# Side-chain substitutions in a minibinder against an eL8/eL30-family protein

The target was the ribosomal protein eL8/eL30/eS12/Gadd45 domain-containing protein from Lactobacillales.

Target sequence: MESIDKKKALNLLGMATRARKLISGEEQVLQSIQKEKVNLVICTTNSSENTVKKIKNKCEYYEIPFIQQFTTEEVSQAIGKQRSIIAIADQGFTKSLMKMKGFNDMNE

Starting minibinder sequence: NNIENFNESDAELDAKVAEMVATARELVAIDGDLAIKHVTAYIDRQADNDEPKHRIFLDRVVAALLRMLDEEDQ

Folding the sequences together gives this model.
Amino acid sequence: MESIDKKKALNLLGMATRARKLISGEEQVLQSIQKEKVNLVICTTNSSENTVKKIKNKCEYYEIPFIQQFTTEEVSQAIGKQRSIIAIADQGFTKSLMKMKGFNDMNE
Amino acid sequence: NNIENFNESDAELDAKVAEMVATARELVAIDGDLAIKHVTAYIDRQADNDEPKHRIFLDRVVAALLRMLDEEDQ
């Protein structure tokens, strides 16, 4: 992901947090997935394999887009909390993030 | 504790949205991150305001900003 797009994406996460459109924390995100109140899930690139597998399997079951982007440090700085798992509960923020070059799951 | 009073007509809500959107558009023309930071700071200053019309105002401003950012990316 290019650095200019990364900065904008992280700032959008900050705005989503302030606008109450972002859910954070493993337990809270899992509950929100099960309630189908989530448009996009992001796990950080340095999350453990067990955590990633758990979240990804849940997203697959409920047909919610799942992306791995950013480090835990980057996400935590952007949202003001120490978190490695977040979810976006808004279609507009999701669309804007997924249009950013290098953010989409097309990056194997 | 009345930072903004939204007991006015829907026309005044529309006018306030348009004013904030116009400011955000000027900032997007310079740098999309400036617009994001400006709107984020505004939301943060209003964090304790849970009035329904205020929530509508914020949702409309955010949606408009996101559309403007998408247009900038072509």

All structures and outcomes were computed predictions, with nothing measured in a laboratory.

## Round 1: D70P and E72Y

Together, D70P and E72Y were predicted to weaken binding relative to the starting design. Binder Asp70 had hydrogen-bonded to target Ser96 and formed a salt bridge with target Lys99, whereas proline only rested against that lysine. Binder Glu72 had paired with target Lys8, but tyrosine found no lasting partner. Losing either negative charge could have mattered, and neither substitution was kept.

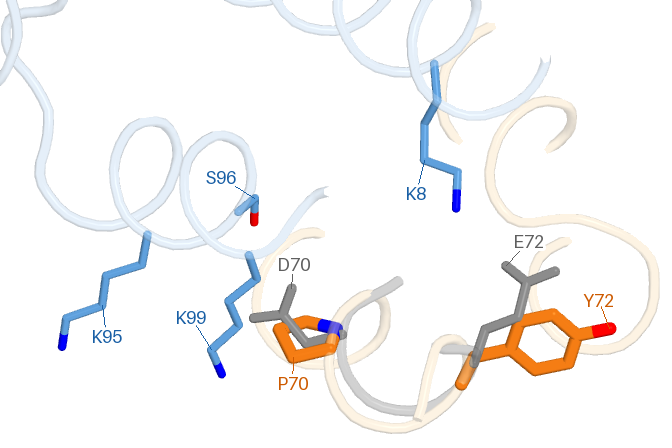
D70P and E72Y, with old side chains in gray, new ones in orange, and target Lys8, Lys95, Ser96 and Lys99 in blue. Dashes in these pictures mark polar contacts in a single prediction; the description keeps to bonds found in a majority of the models.

## Round 2: E72I

E72I alone gave a large predicted loss. Isoleucine could not replace the salt bridge from the binder's loop residue Glu72 to target Lys8, which suggested that the charge was useful. The complex could not be modelled reliably, so the new contacts were unknown.

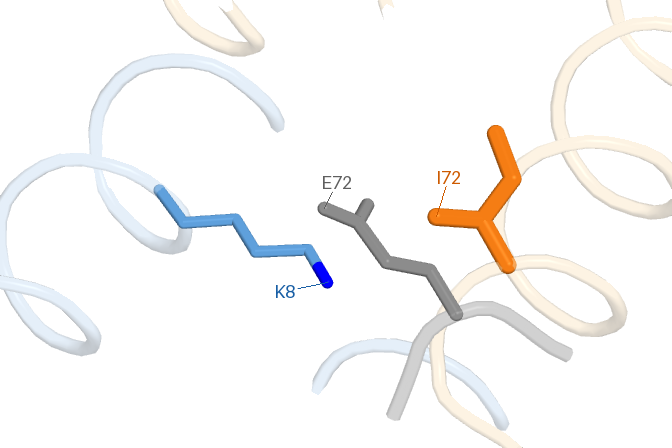
E72I beside target Lys8.

## Round 3: D59W and D70Q

The variant with D59W and D70Q was predicted to bind far more weakly. Both substitutions removed acids from binder helix 3, where Asp59 had paired with target Lys21 and Asp70 with target Lys99. No dependable bound structure emerged, and the two effects could not be separated. The starting design remained the best design so far.

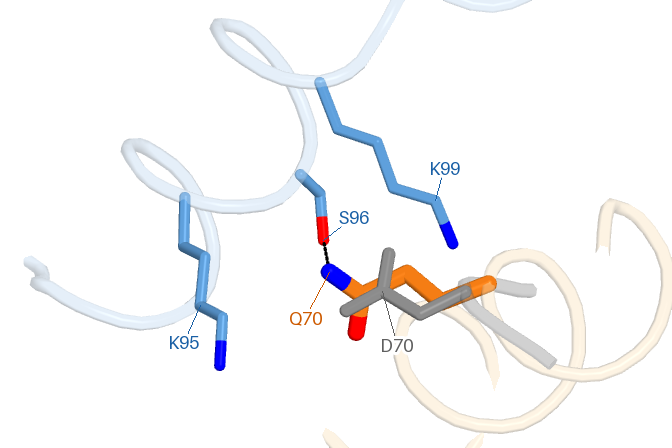
D70Q with target Lys95, Ser96 and Lys99.

## Round 4: E8I and D50E

Combining E8I with D50E was predicted to strengthen binding, and both were carried forward. Binder position 8 made no persistent target contact before or after. Binder Glu50 lacked the salt bridge that Asp50 had made to target Arg20. The binder also lost the backbone hydrogen bond from Ala47 to that arginine and the salt bridge from Asp73 to target Lys8. These contacts did not explain the gain, and neither substitution could be credited alone.

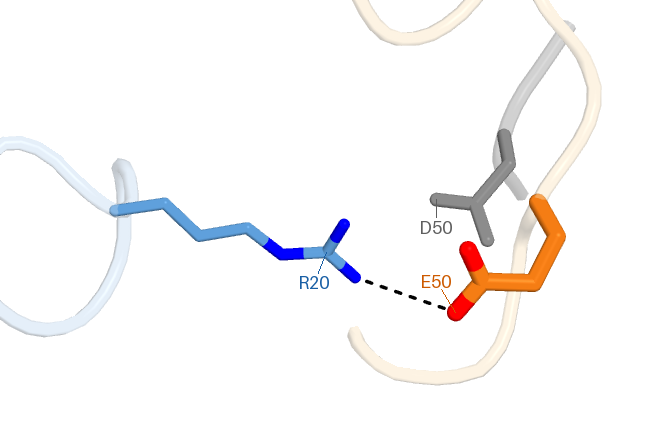
D50E beside target Arg20.

## Round 5: D33S

D33S left predicted binding essentially unchanged from the best design so far and was not kept. In binder helix 2, serine preserved the aspartate's hydrogen bond to target Asn11 and also touched target Lys7. A negative charge therefore seemed dispensable here.

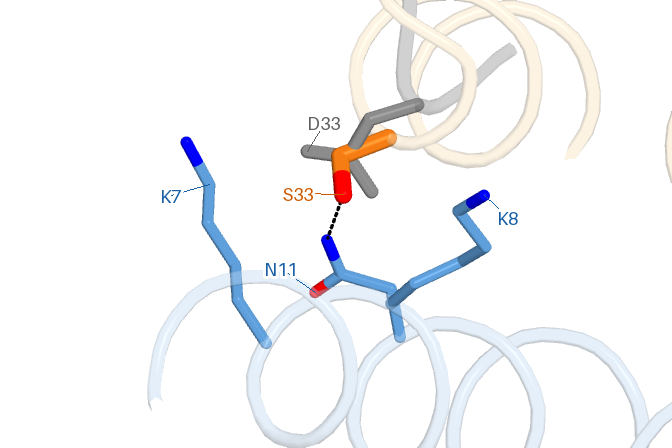
D33S with target Lys7, Lys8 and Asn11.

## Round 6: L66F

L66F was predicted to diminish binding sharply. Leu66 in binder helix 3 had lain against target Gly92 and Phe93, and phenylalanine additionally reached target Leu12, Met15 and Ser96. Elsewhere, binder Asp70 lost a salt bridge to target Lys95, while binder Asp73 regained one to target Lys8. More contact need not mean a better fit, and the rigid ring probably crowded a site suited to leucine.

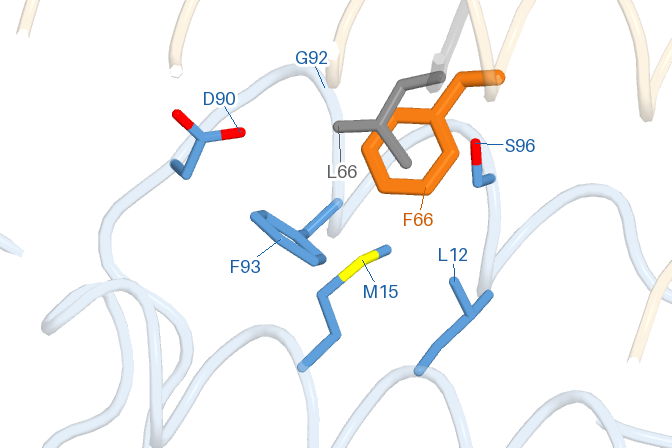
L66F among target Leu12, Met15, Asp90, Gly92, Phe93 and Ser96.

## Round 7: R55L

R55L produced a predicted loss. Binder Arg55 had sat near the like charge of target Arg20, but it had also packed against that residue and hydrogen-bonded to the backbone of target Ala19. Leucine maintained neither contact. Those interactions apparently outweighed any repulsion between the arginines.

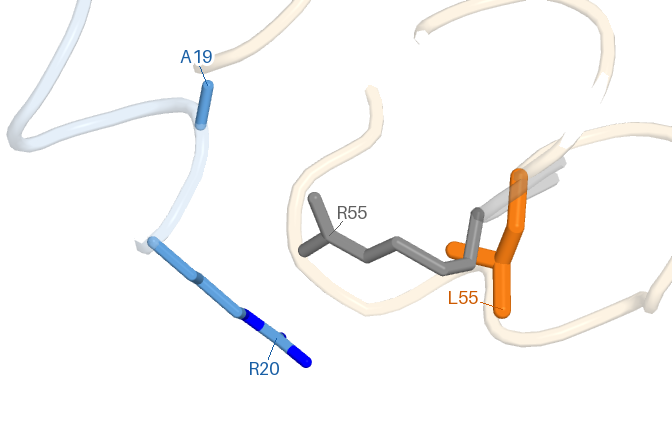
R55L beside target Ala19 and Arg20.

## Round 8: N5D and D70V

With N5D and D70V, the design was predicted to bind much more weakly. Binder Asn5 had made no consistent target contact, whereas binder Asp70 had formed salt bridges with target Lys95 and Lys99. Losing that acid was the likelier cause, although it was not tested alone and the new binding geometry was uncertain.

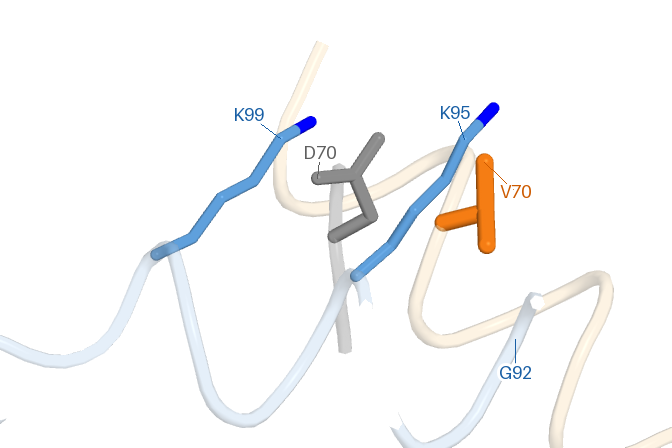
D70V with target Gly92, Lys95 and Lys99.

## Round 9: T40S and D70V

Pairing T40S with D70V also gave a large predicted loss, with no trustworthy model of the complex. Serine removed a methyl group from binder Thr40, which had touched target Met15, and valine again removed the binder's charge at position 70. The recurrence cast further suspicion on D70V without isolating it.

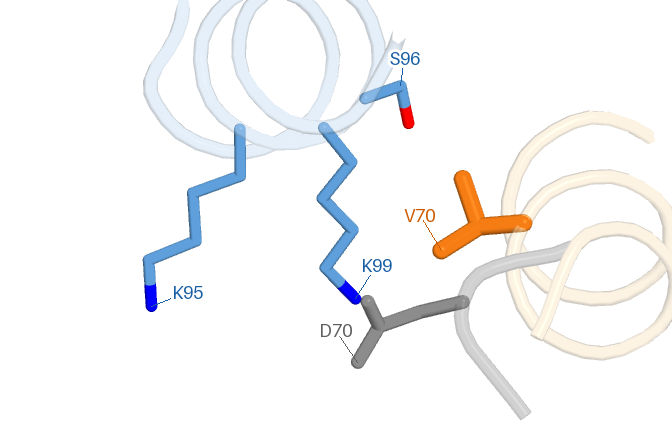
D70V with target Lys95, Ser96 and Lys99.

## Round 10: I43W

I43W was predicted to weaken binding greatly. Ile43 in binder helix 2 had leaned on target Arg18. Tryptophan touched target Ala19 as well, but among other shifts, binder Asp59 lost its salt bridge to target Lys21. The bulky indole may have altered how the helices sat on the target.

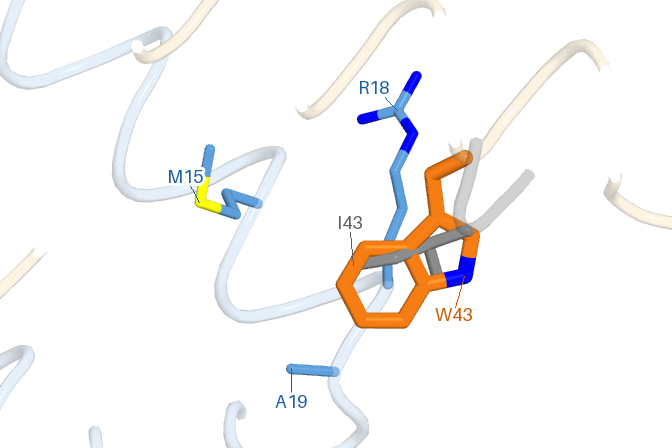
I43W with target Met15, Arg18 and Ala19.

## Round 11: L65Y

A large predicted loss followed L65Y. At this position in binder helix 3, both leucine and tyrosine contacted target Met15, so the contacts offered no clear explanation. A larger ring bearing a polar hydroxyl may have suited the nonpolar methionine less well.

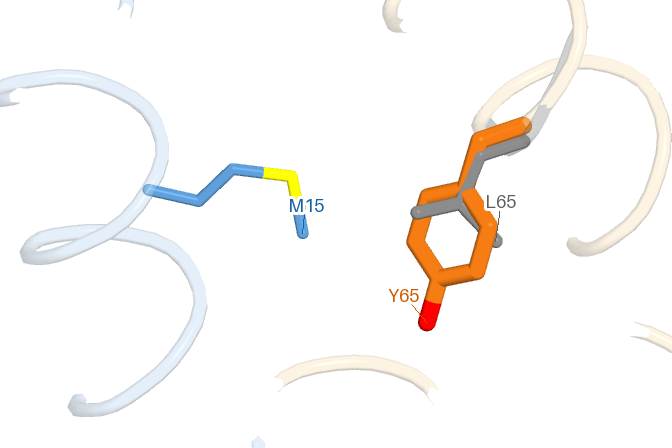
L65Y beside target Met15.

## Round 12: I36M

I36M was predicted to diminish binding severely. Ile36 in binder helix 2 had nestled among target Lys8, Asn11, Leu12 and Met15, and with methionine the binder could not be placed reliably. Since methionine is also hydrophobic, but longer and more flexible, the site appeared to depend on shape.

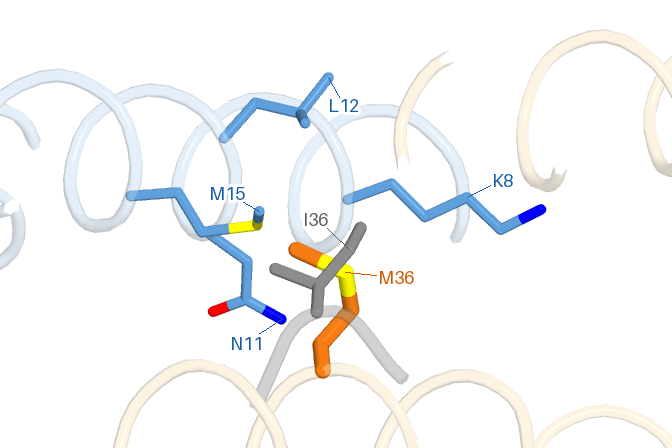
I36M among target Lys8, Asn11, Leu12 and Met15.

## Round 13: I36Y

The I36Y variant was likewise predicted to bind far more weakly, and its position on the target was uncertain. A broad aromatic side chain thus fared poorly where a flexible one had too, supporting the inference that this stretch of target helix favored compact, branched isoleucine. The round 4 variant remained the best design so far.

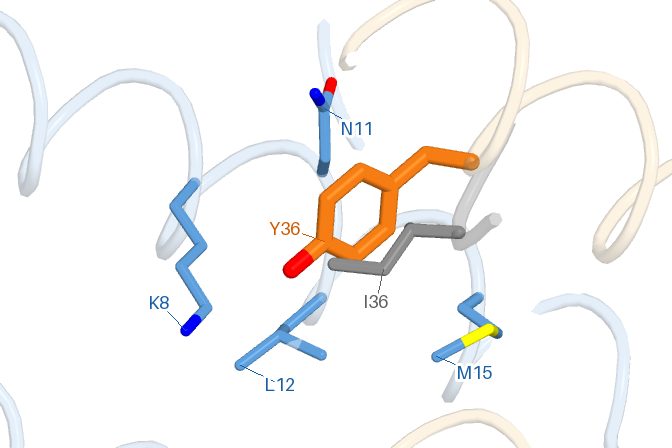
I36Y among target Lys8, Asn11, Leu12 and Met15.

## Round 14: L58I

L58I was predicted to boost binding and joined E8I and D50E in the best design so far. Leu58 in binder helix 3 had made no sustained target contact, while isoleucine just grazed target Ala19. Moving the side-chain branch may have improved the local fit, but so faint a contact was at most a partial explanation.

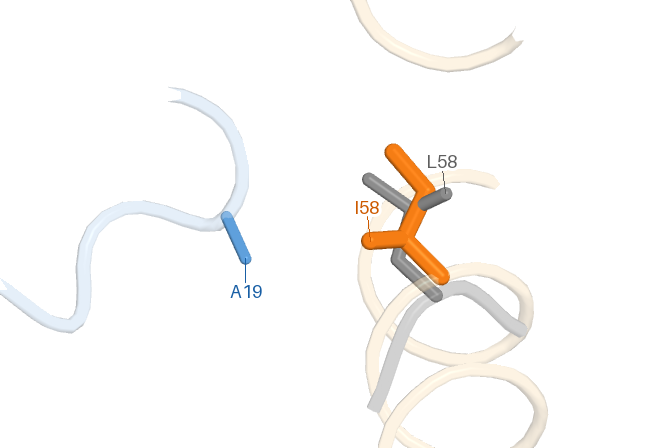
L58I beside target Ala19.

## Round 15: L66F and Q74M

L66F with Q74M brought a large predicted loss. Binder Phe66 again spread beyond target Gly92 and Phe93 to Leu12, Met15 and Ser96. At the binder's C-terminus, methionine lost the glutamine's marginal contact with target Lys99. Because L66F alone had been very costly in round 6, it probably accounted for much of this result.

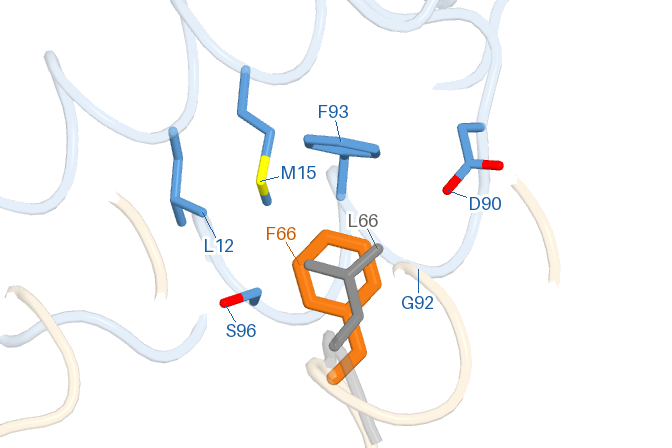
L66F among target Leu12, Met15, Asp90, Gly92, Phe93 and Ser96.

## Round 16: D33N

With D33N, the design was predicted to bind more tightly, and the substitution was retained. Binder Asn33 kept the hydrogen bond to target Asn11 and added packing against target Lys7 and Lys8. The gain came despite lost contacts elsewhere, including the salt bridge from binder Asp70 to target Lys99. Serine had also removed the charge, without benefit, so the amide's greater reach may have made the difference.

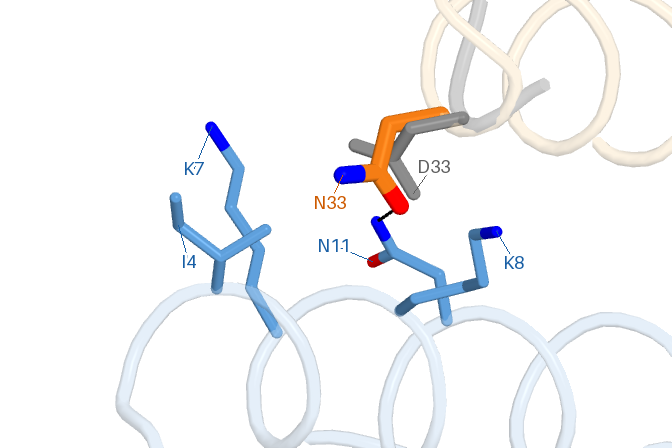
D33N with target Ile4, Lys7, Lys8 and Asn11.

## Round 17: I36V and V62A

I36V and V62A together were predicted to weaken binding substantially. Binder Val36 still touched target Asn11, Leu12 and Met15, but binder Ala62 no longer reached target Phe93 as valine had. Trimming both side chains probably loosened the hydrophobic packing, though the share of each was unknown.

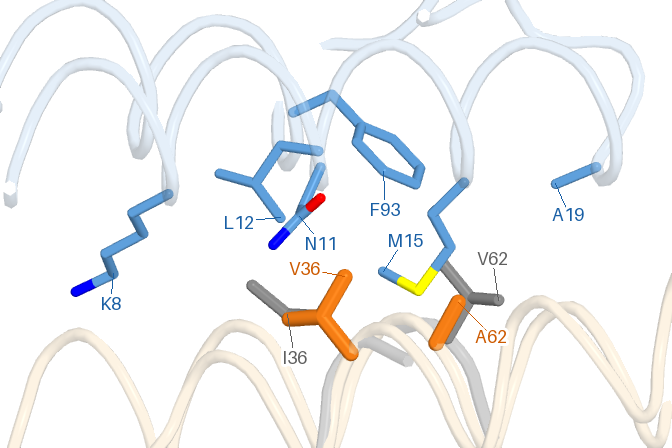
I36V and V62A with target Lys8, Asn11, Leu12, Met15, Ala19 and Phe93.

## Round 18: H54G and I56E

H54G with I56E gave a predicted loss. Neither binder position engaged the target steadily before or after, so direct contacts did not explain it. Glycine tends to destabilize helices, and glutamate replaced a hydrophobic residue, so either might have disturbed binder helix 3. Between them, binder Arg55 stopped packing against target Arg20.

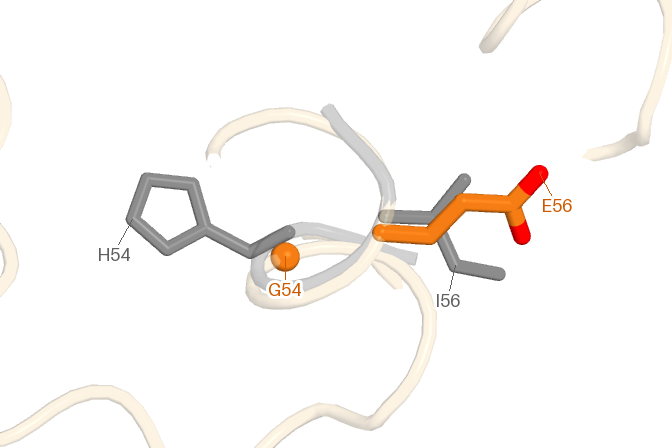
H54G and I56E, with no target residue near enough to be drawn.

## The final design and what the target favored

The best design overall came from round 16 and carried E8I, D33N, D50E and L58I. It was predicted to bind far more tightly than the starting design, and its interface was modelled with confidence.

Final sequence: NNIENFNISDAELDAKVAEMVATARELVAIDGNLAIKHVTAYIDRQADNEEPKHRIFIDRVVAALLRMLDEEDQ

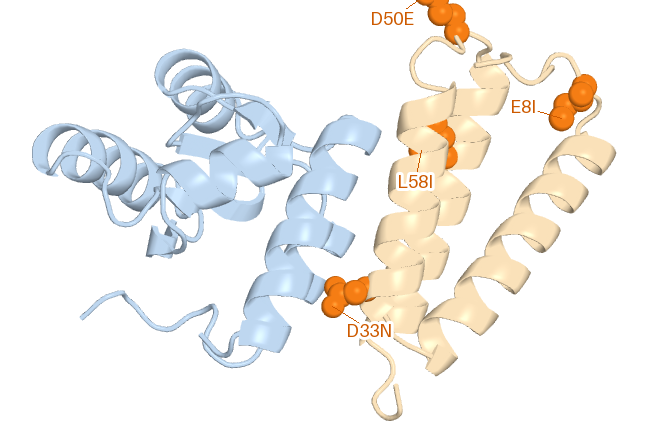
The final complex, with the target in pale blue, the binder in pale orange, and side chains that differ from the start as orange spheres.

The predictions favored a center of medium-sized, mostly aliphatic side chains on binder helices 2 and 3. Binder Ile36, Val39, Thr40 and Leu65 surrounded target Met15, binder Val62 and Leu66 covered target Phe93, and binder Ile43 lay against target Arg18. Isoleucine was also preferred to leucine at binder position 58.

Around this center, the favored design met a positively charged rim with polar and acidic side chains. Binder Asn33 hydrogen-bonded to target Asn11, binder Arg55 to the backbone of target Ala19, and binder Asp70 to target Ser96. Binder Asp44 and Asp59 paired with target Arg18 and Lys21, respectively. Keeping the binder's acids at 59, 70 and 72 appeared prudent, although only Glu72 was tested alone, and its salt bridge was absent from the final model.

The predictions disfavored aromatic residues at binder positions 36, 43, 65 and 66, methionine at 36, leucine at 55, shrinking 36 and 62 together, and combining glycine at 54 with glutamate at 56. Overall, they favored closely fitted aliphatic packing edged by hydrogen bonds and salt bridges over added bulk.